A binder for this site on a DUF4326 domain-containing protein from Pseudomonadota had to satisfy a chemically mixed surface made largely of loops, where flexible, positively charged arginines and exposed backbone groups lay beside aromatic and aliphatic side chains. All structures and outcomes described here were model predictions, and none came from experiment.

Target sequence: MTPQRIVLSRRAGFDLQALSHALNGLPAQSVARPGRWGNPFTIDDVVAELGVDGAKAQAEAVARYSRWVRGELVMERAPPALEEIRAALAGRNLACWCKAGTPCHADTLIALANA

Starting minibinder, 70 residues: DERERMEVLLNIFGLNPETVTPEQFLAVVRDDFGQDMAEKIRRAASGFGGEEYLIELIRRFADIFFNDEQ

Modelled complex:
Amino acid sequence: MTPQRIVLSRRAGFDLQALSHALNGLPAQSVARPGRWGNPFTIDDVVAELGVDGAKAQAEAVARYSRWVRGELVMERAPPALEEIRAALAGRNLACWCKAGTPCHADTLIALANA
Amino acid sequence: DERERMEVLLNIFGLNPETVTPEQFLAVVRDDFGQDMAEKIRRAASGFGGEEYLIELIRRFADIFFNDEQ
């Protein structure tokens, strides 16, 4: 069982846990904002800061997240500790709004939680 | 519609729309989003009683969760 990303939906009938179980038998955990696992580096903030298009802003936001969680970029808010990530997220599919095939901080969390 | 939206939210967090209690819902919010968030929605819903209390808790949180799609 290898943890995977799942794309969240607001459409009627969406059932994250059922989809997650059908995918690979694992439970799912949302890592979307504003939850504790959310990416504090928003696409909108990066667009406003750098003037880049949304796709580039998304990649930058995820790159910033990866540096932040590894202690290479400092914010007022401290990142979750590695042991917290492992305890809470190991063995779970991680769900976020990011479209399939695009950068997402969920990929960073999957790698860290299941290393 | 609001009922469908609330059901999607509950399903995202693995809660049964037919059996969920205010206590169960607040525990999920506290665990995944923090005590400050759980307290915020509890206070916002505190003027409601009975089944309306649960509905208001879910409605308030759904507004937050679905409006911050990142």
């Amino acid at each position: 069982m290898t943890p995977q990303r799942i794309v969240l939906s607001r459409r009627a009938g969406f059932d994250l846990q059922a989809l997650s179980h059908a995918l690979n038998g694992l439970p799912a955990q949302s890592v979307a904002r504003p939850g504790r696992w959310g990416n504090p580096f928003t696409i909108d903030d990066v667009v406003a800061e750098l003037g880049v298009d949304g796709a580039k802003a998304q990649a930058e936001a995820v790159a910033r997240y990866s540096r932040w969680v590894r202690g290479e970029l400092v914010m007022e808010r401290a990142p979750p500790a590695l042991e917290e990530i492992r305890a809470a997220l190991a063995g779970r599919n991680l769900a976020c709004w990011c479209k399939a095939g695009t950068p997402c901080h969920a990929d960073t969390l999957i790698a860290l939680a299941n290393a | 519609d609001e009922r469908e939206r609330m059901e999607v939210l509950l399903n995202i967090f693995g809660l049964n729309p037919e059996t969920v209690t205010p206590e169960q819902f607040l525990a999920v919010v506290r665990d995944d989003f923090g005590q400050d968030m759980a307290e915020k929605i509890r206070r916002a819903a505190s003027g409601f009683g009975g089944e309306e209390y649960l509905i208001e808790l879910i409605r308030r949180f759904a507004d937050i969760f679905f409006n911050d799609e990142q």

In the starting model, the binder's first helix lay against target residues between Leu8 and Gln17, its second helix met target Pro34 to Arg36, and its fourth helix and C-terminal tail engaged target Arg10, Ala32, Arg33 and Trp97. Each variant was made from, and compared with, the best design so far, termed the incumbent. All mutations were in the binder.

The binder was first changed by Val8→Ala/Asp68→Gly. Val8, in the first helix, had rested against target Arg10, Ala12 and Phe14, while Asp68 in the tail had formed a salt bridge with target Arg33. The predicted outcome for binding was a large decline. No reliable complex emerged. Removing both nonpolar bulk and a complementary charge could have been responsible, but the two effects were not separable.

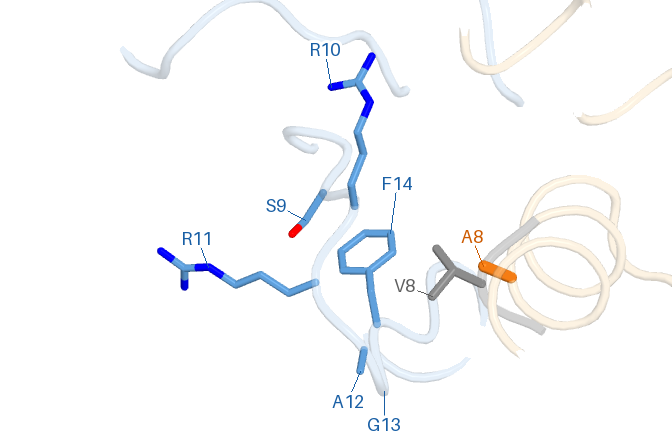
Val8→Ala beside target Arg10, Ala12 and Phe14, with the old side chain in gray, the new one in orange and target residues in blue. These views use one predicted model apiece and draw its polar contacts as dashes; only those that persist from model to model count as bonds in the text.

It was through Phe66→Asn/Glu69→Trp that the binder was next modified. Phe66, in the fourth helix, and Glu69, in the tail, had both contacted target Arg10 and Trp97, with Glu69 pairing with the arginine's charge. Predicted affinity fell steeply. The binder could not be placed with confidence, suggesting that a new ring in the tail did not make up for the lost phenyl ring and salt bridge.

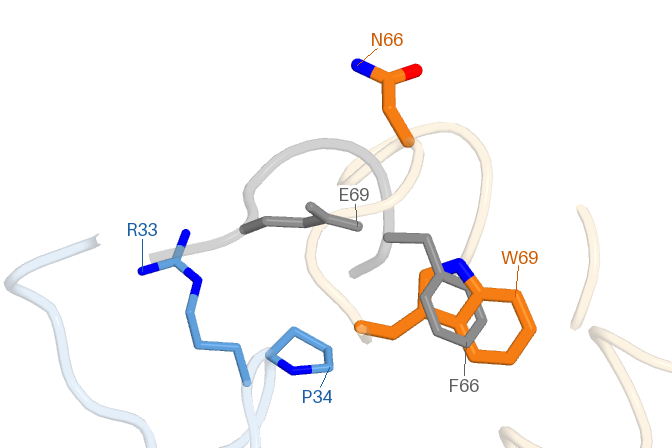
Phe66→Asn/Glu69→Trp near target Arg33 and Pro34, with the old binder laid onto the new pose.

Asp32→Asn/Asp68→Ser neutralized two carboxylates. Asp32, in the second helix, had shared a backbone hydrogen bond with target Arg36, and Asp68 had paired with target Arg33. The affinity prediction was a decline from the incumbent. Asn32 kept the backbone bond and added a hydrogen bond to target Gln29, while Ser68 bonded to target Arg33 through its backbone. However, the salt bridge disappeared, as did the bond from binder Gln70 to target Arg33 and the contact of binder Val8 with target Arg10. In this setting, the losses may have outweighed the gains.

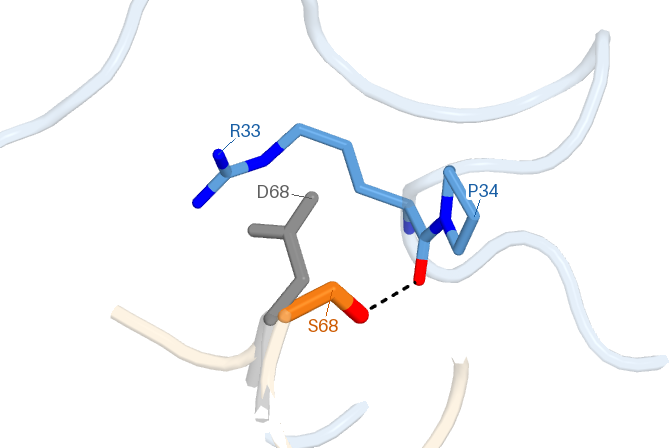
Asp68→Ser with target Arg33 and Pro34.

Val8→Leu/Asp68→Gln enlarged the side chain facing target Arg10, Ala12 and Phe14 and removed the charge opposite target Arg33. Under these mutations, computed affinity moved sharply downward. No dependable binding mode was found. Leucine may have fitted poorly where the compact, β-branched valine had sat, although the tail mutation could also have contributed.

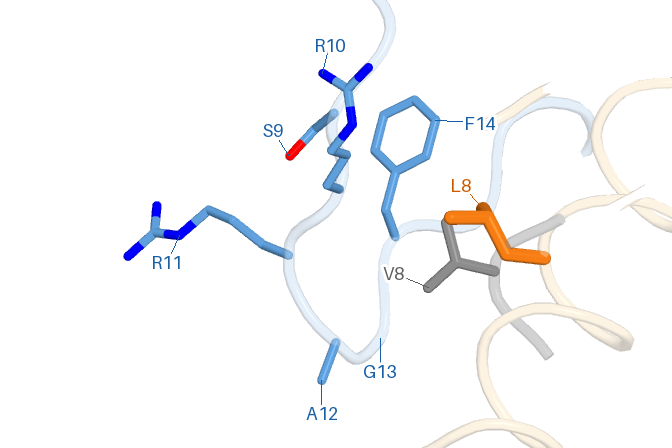
Val8→Leu beside the target loop from Ser9 to Phe14.

Asp31→Glu/Glu69→Pro lengthened a second-helix residue that had only grazed target Arg36 and replaced the tail partner of target Arg10 and Trp97. Modelled binding of the target improved, and the variant became the incumbent. Pro69 gave up the glutamate's contacts but accepted a hydrogen bond from target Arg33 at its backbone. Binder Asp68 now met target Pro34, and binder Gln70 exchanged its backbone bond with target Arg33 for one with Ile43 while settling against Trp97. Proline restricts backbone rotation and may have favored this tail arrangement, though its effect was not isolated from that of Glu31.

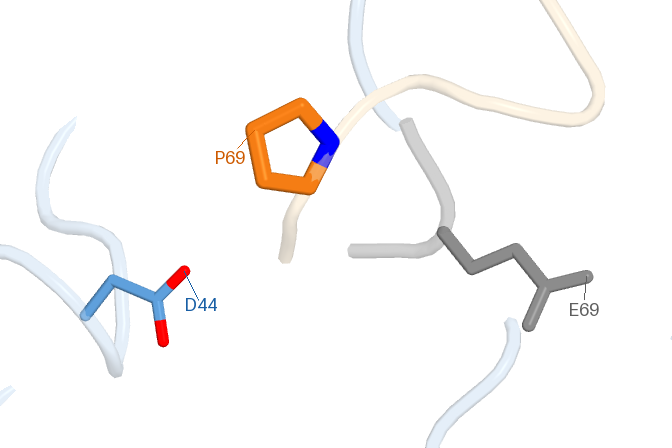
Glu69→Pro near target Asp44, with the old binder superimposed on the new pose.

Phe61→Met altered a fourth-helix position that had made no persistent contact with the target. Against the incumbent, this variant was predicted to bind more tightly, and it was carried forward. Met61 likewise lacked a steady target partner. Elsewhere, binder Glu31 gained a salt bridge with target Arg36, while binder Ile12, Phe13 and Met37 lost interactions with target Gln17, Ser30 and Pro34, respectively. The flexible methionine may have adjusted packing between the helices, but the contacts offered no direct explanation.

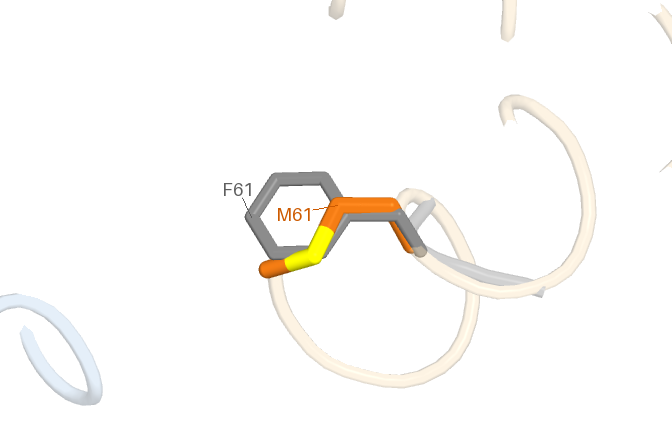
Phe61→Met, with no target residue close enough to be drawn.

The tail was then changed by Pro69→Gln/Gln70→Val. Pro69 had bonded to target Arg33, and Gln70 had bonded to target Ile43 and leaned on Trp97. The expected outcome for binding was a large decline. Gln69 merely brushed target Arg33, and Val70 made only glancing contact with target Arg33, Thr42 and Ile43. The lost hydrogen bonds had used the binder's backbone, so the original side chains had probably helped to position it.

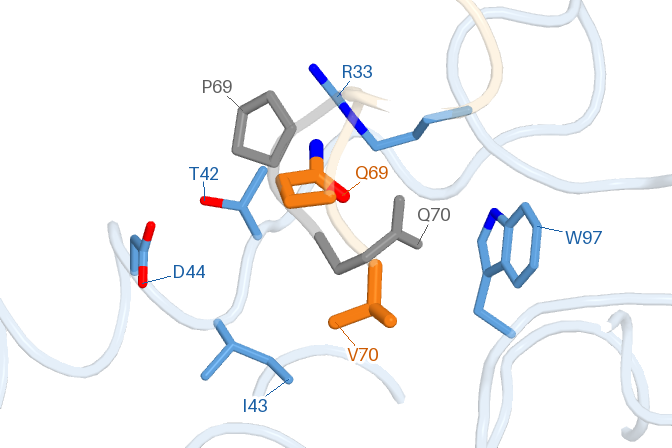
Pro69→Gln/Gln70→Val with target Arg33, Thr42, Ile43, Asp44 and Trp97.

Through Phe65→Met/Pro69→Ile, the binder exchanged a fourth-helix ring that had lain against target Ala32 and Trp97, together with the proline bonded to target Arg33. Its predicted affinity fell greatly. The model gave no trustworthy complex, perhaps because a flat packing surface and a backbone restraint had been removed together.

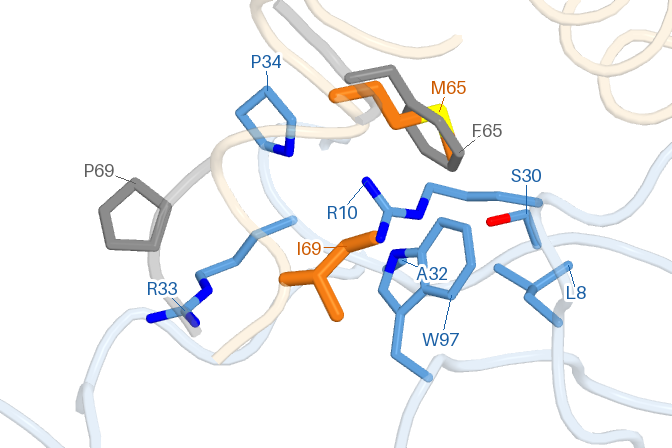
Phe65→Met/Pro69→Ile with target Leu8, Ala32, Arg33 and Trp97.

Glu4→Asp/Asp32→Asn shortened the first-helix residue touching target Ala12 and neutralized the one bonded to the backbone of target Arg36. The affinity prediction was an improvement over the incumbent, and both mutations were retained. Both contacts persisted, and Asn32 again hydrogen-bonded to target Gln29, which its amide could do as a donor. Binder Ile12 and Phe13 also regained their interactions with target Gln17 and Ser30. Since Asn32 had earlier appeared in a less favorable variant, any benefit from it apparently depended on the accompanying sequence.

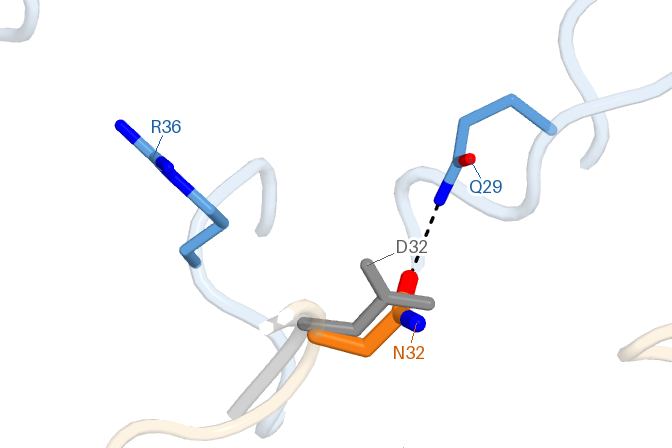
Asp32→Asn with target Gln29 and Arg36.

Val8→Ala/Gly49→Pro trimmed the valine resting on target Phe14 and stiffened a loop position with no lasting target contact. Under this pair, modelled affinity moved far downward. Neither new residue engaged the target steadily, and binder Asp4, Ile12 and Phe65 lost their packing against target Ala12, Phe14 and Trp97, respectively. New hydrogen bonds from binder Asn11 to target Asp15 and Leu16 evidently did not compensate. The result fitted a role for valine in seating the first helix, although proline could also have distorted the fold.

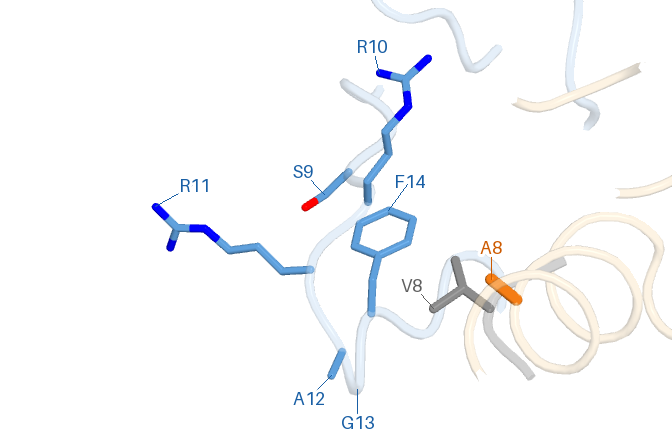
Val8→Ala alongside target residues Ser9 to Phe14.

Phe33→Tyr/Phe65→Met added a hydroxyl to the second-helix ring covering target Pro34 and Gly35 and replaced the ring adjoining target Ala32 and Trp97. Predicted binding deteriorated severely. No convincing placement was obtained. A hydroxyl is costly to bury without a partner, but the loss of Phe65 alone might have accounted for the result.

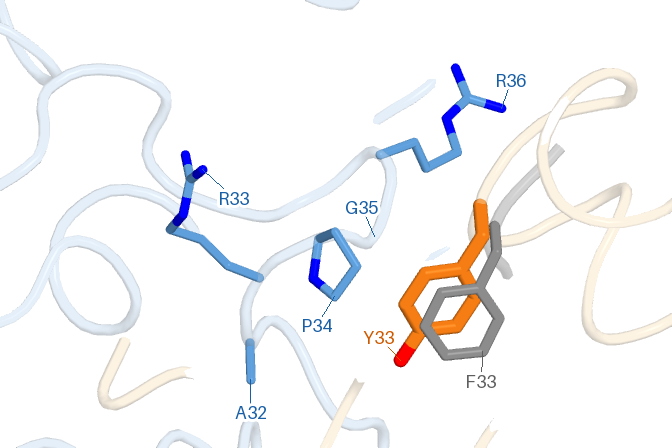
Phe33→Tyr beside target residues Ala32 to Arg36.

Glu51→Arg reversed a charge in the fourth helix, at a position without a regular target partner. Variant and incumbent were predicted to bind about equally, and the mutation was not kept. Arg51 made no steady contact either, which probably explained the tolerance, although binder Ile12 ceased to pack against target Phe14.

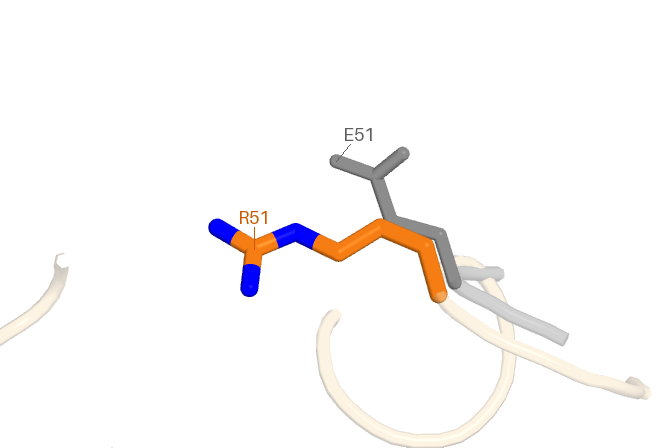
Glu51→Arg, with no target residue near enough to appear.

A further change, Ile64→Val/Phe65→Thr, reduced two neighbors in the fourth helix. Ile64 had scarcely reached target Pro34, whereas Phe65 had pressed against target Ala32 and Trp97. The computed outcome for binding was a large decline. The binding mode became uncertain, plausibly because small, polar threonine could not fill the ring's space, though a contribution from Val64 was not excluded.

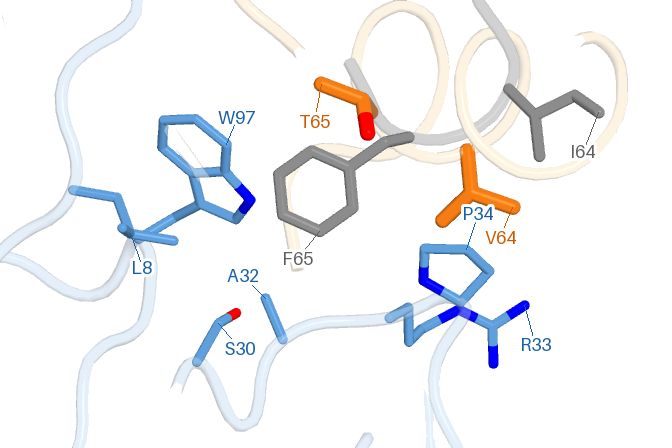
Ile64→Val/Phe65→Thr with target Leu8, Ala32, Pro34 and Trp97.

It was through Phe65→Glu alone that the contact with target Ala32 and Trp97 was next modified. Predicted affinity fell sharply. No reliable complex was modelled, and here the effect could be assigned to position 65. Despite the nearby target arginines, this patch appeared to require a nonpolar partner, and a carboxylate would be expensive to desolvate there.

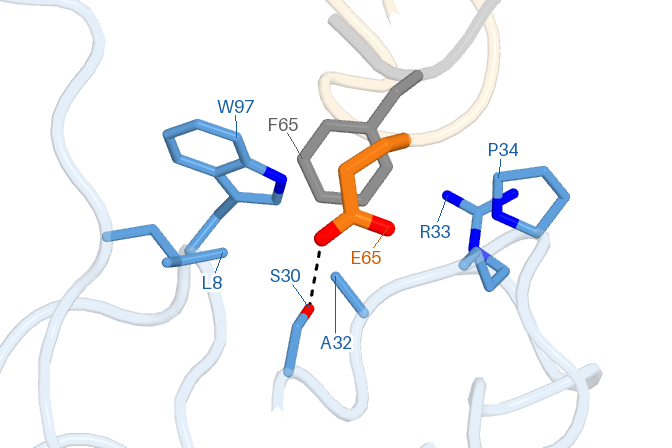
Phe65→Glu with target Leu8, Ser30, Ala32 and Trp97.

Phe66→Ser replaced the adjacent binder residue, which had packed against target Arg10 and Trp97 and bonded to that arginine through its backbone. The affinity prediction was a steep decline from the incumbent. The binder had no well-defined position on the target. Because serine could in principle supply the same backbone bond, the ring, suited to lying against guanidinium and indole groups, was probably the important feature.

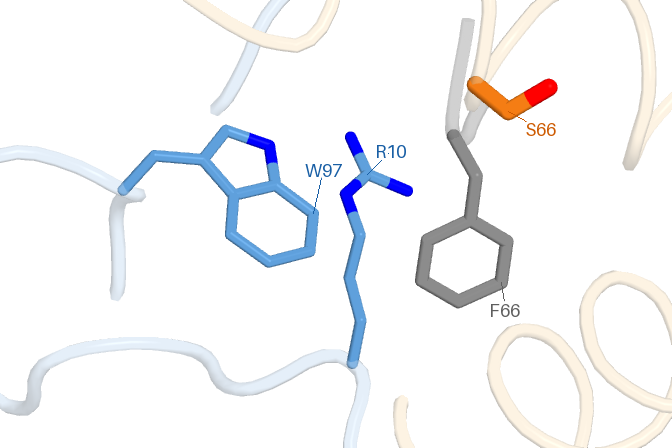
Phe66→Ser with target Arg10 and Trp97.

Asn11→Leu/Ile12→Phe altered the first helix, where Asn11 had met target Asp15, and Ile12 had nestled among target Leu8, Phe14 and Leu16 with its backbone bonded to Gln17. Under these mutations, expected affinity moved strongly downward. No credible docked arrangement resulted. Phenylalanine may have been too bulky for the cluster, or leucine a poor neighbor for the aspartate.

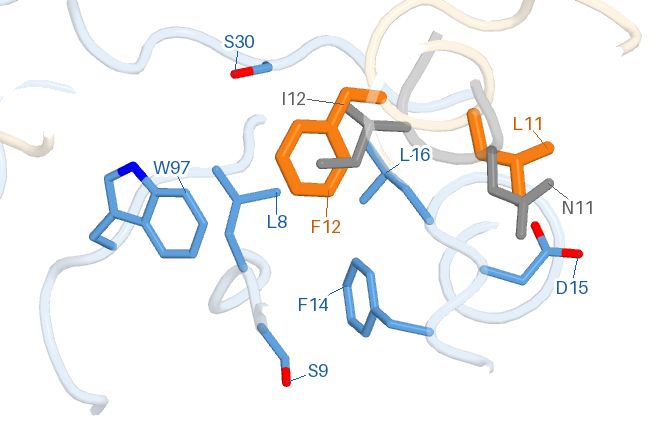
Asn11→Leu/Ile12→Phe with target Leu8, Phe14, Asp15 and Leu16.

Gly14→Tyr/Phe65→Met put a ring on a loop residue that had lightly touched target Gln17 and removed the one facing target Ala32 and Trp97. Modelled binding deteriorated greatly. As with the other Met65 variants, the complex was poorly defined. That pattern implicated the missing ring, but Met65 was never tested alone, and the loop may also have needed glycine's flexibility.

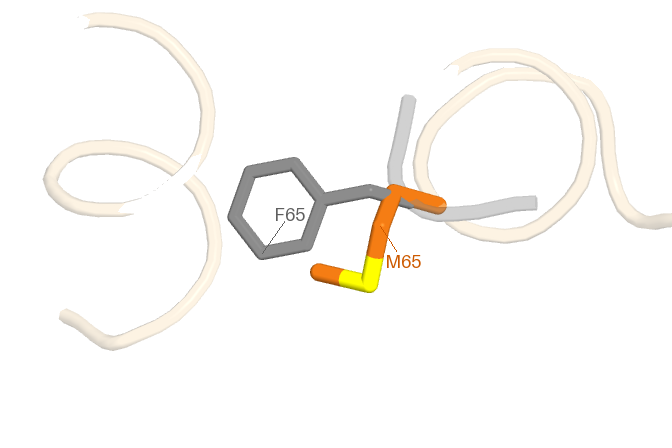
Phe65→Met, with the old binder laid onto the new pose and no target residue close enough to be drawn.

Arg42→Ile/Asp68→Ser replaced a third-helix residue lacking stable target contacts and the tail aspartate that had paired with target Arg33 and touched Pro34. Compared with the incumbent, the variant was predicted to bind more tightly, and it was adopted. Ile42 made no steady contact, and Ser68 retained only the packing against target Pro34, so the contacts did not explain the gain. The salt bridge was evidently dispensable in this setting, although Ser68 had accompanied a decline in the starting design.

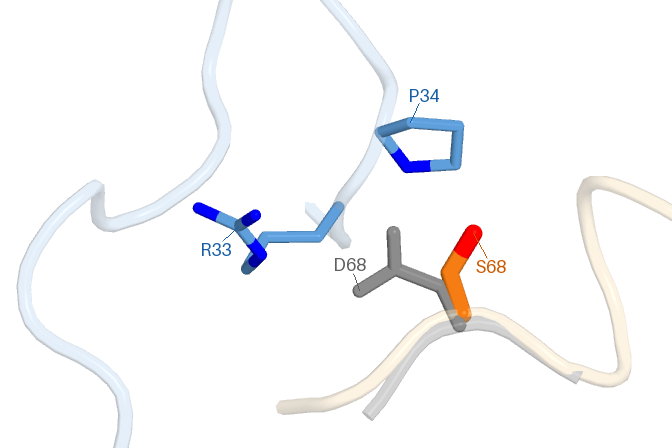
Asp68→Ser beside target Arg33 and Pro34.

This variant was the best overall, with a confidently modelled interface and predicted binding far better than that of the starting design. It carried Glu4→Asp/Asp31→Glu/Asp32→Asn/Arg42→Ile/Phe61→Met/Asp68→Ser/Glu69→Pro.

Final sequence: DERDRMEVLLNIFGLNPETVTPEQFLAVVRENFGQDMAEKIIRAASGFGGEEYLIELIRRMADIFFNSPQ

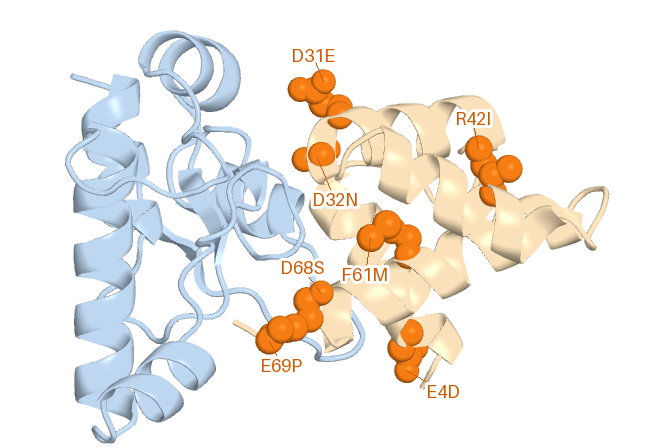
The whole final complex, with the target in pale blue, the binder in pale orange and side chains differing from the start as orange spheres.

Overall, the predictions favored a binder anchored by phenylalanines at positions 65 and 66, the former against target Leu8, Ala32 and Trp97 and the latter against target Arg10 and Trp97. Single mutations supported both assignments. Paired mutations suggested, less directly, keeping β-branched Val8 and Ile12 against the patch around target Phe14, and Phe33 over target Pro34 and Gly35.

Around this nonpolar center, the favored design placed an acid at binder position 31 opposite target Arg36 and an amide at 32 beside target Gln29. It ended in Pro69 and Gln70, which hydrogen-bonded to target Arg33 and Ile43. The tail's original salt bridges were not required, and positions 42, 51 and 61 tolerated the substitutions tried. The predictions argued against small or charged replacements for the aromatic anchors and, more tentatively, against methionine at 65, resizing the nonpolar contacts of the first helix, or disturbing the terminal proline–glutamine pair.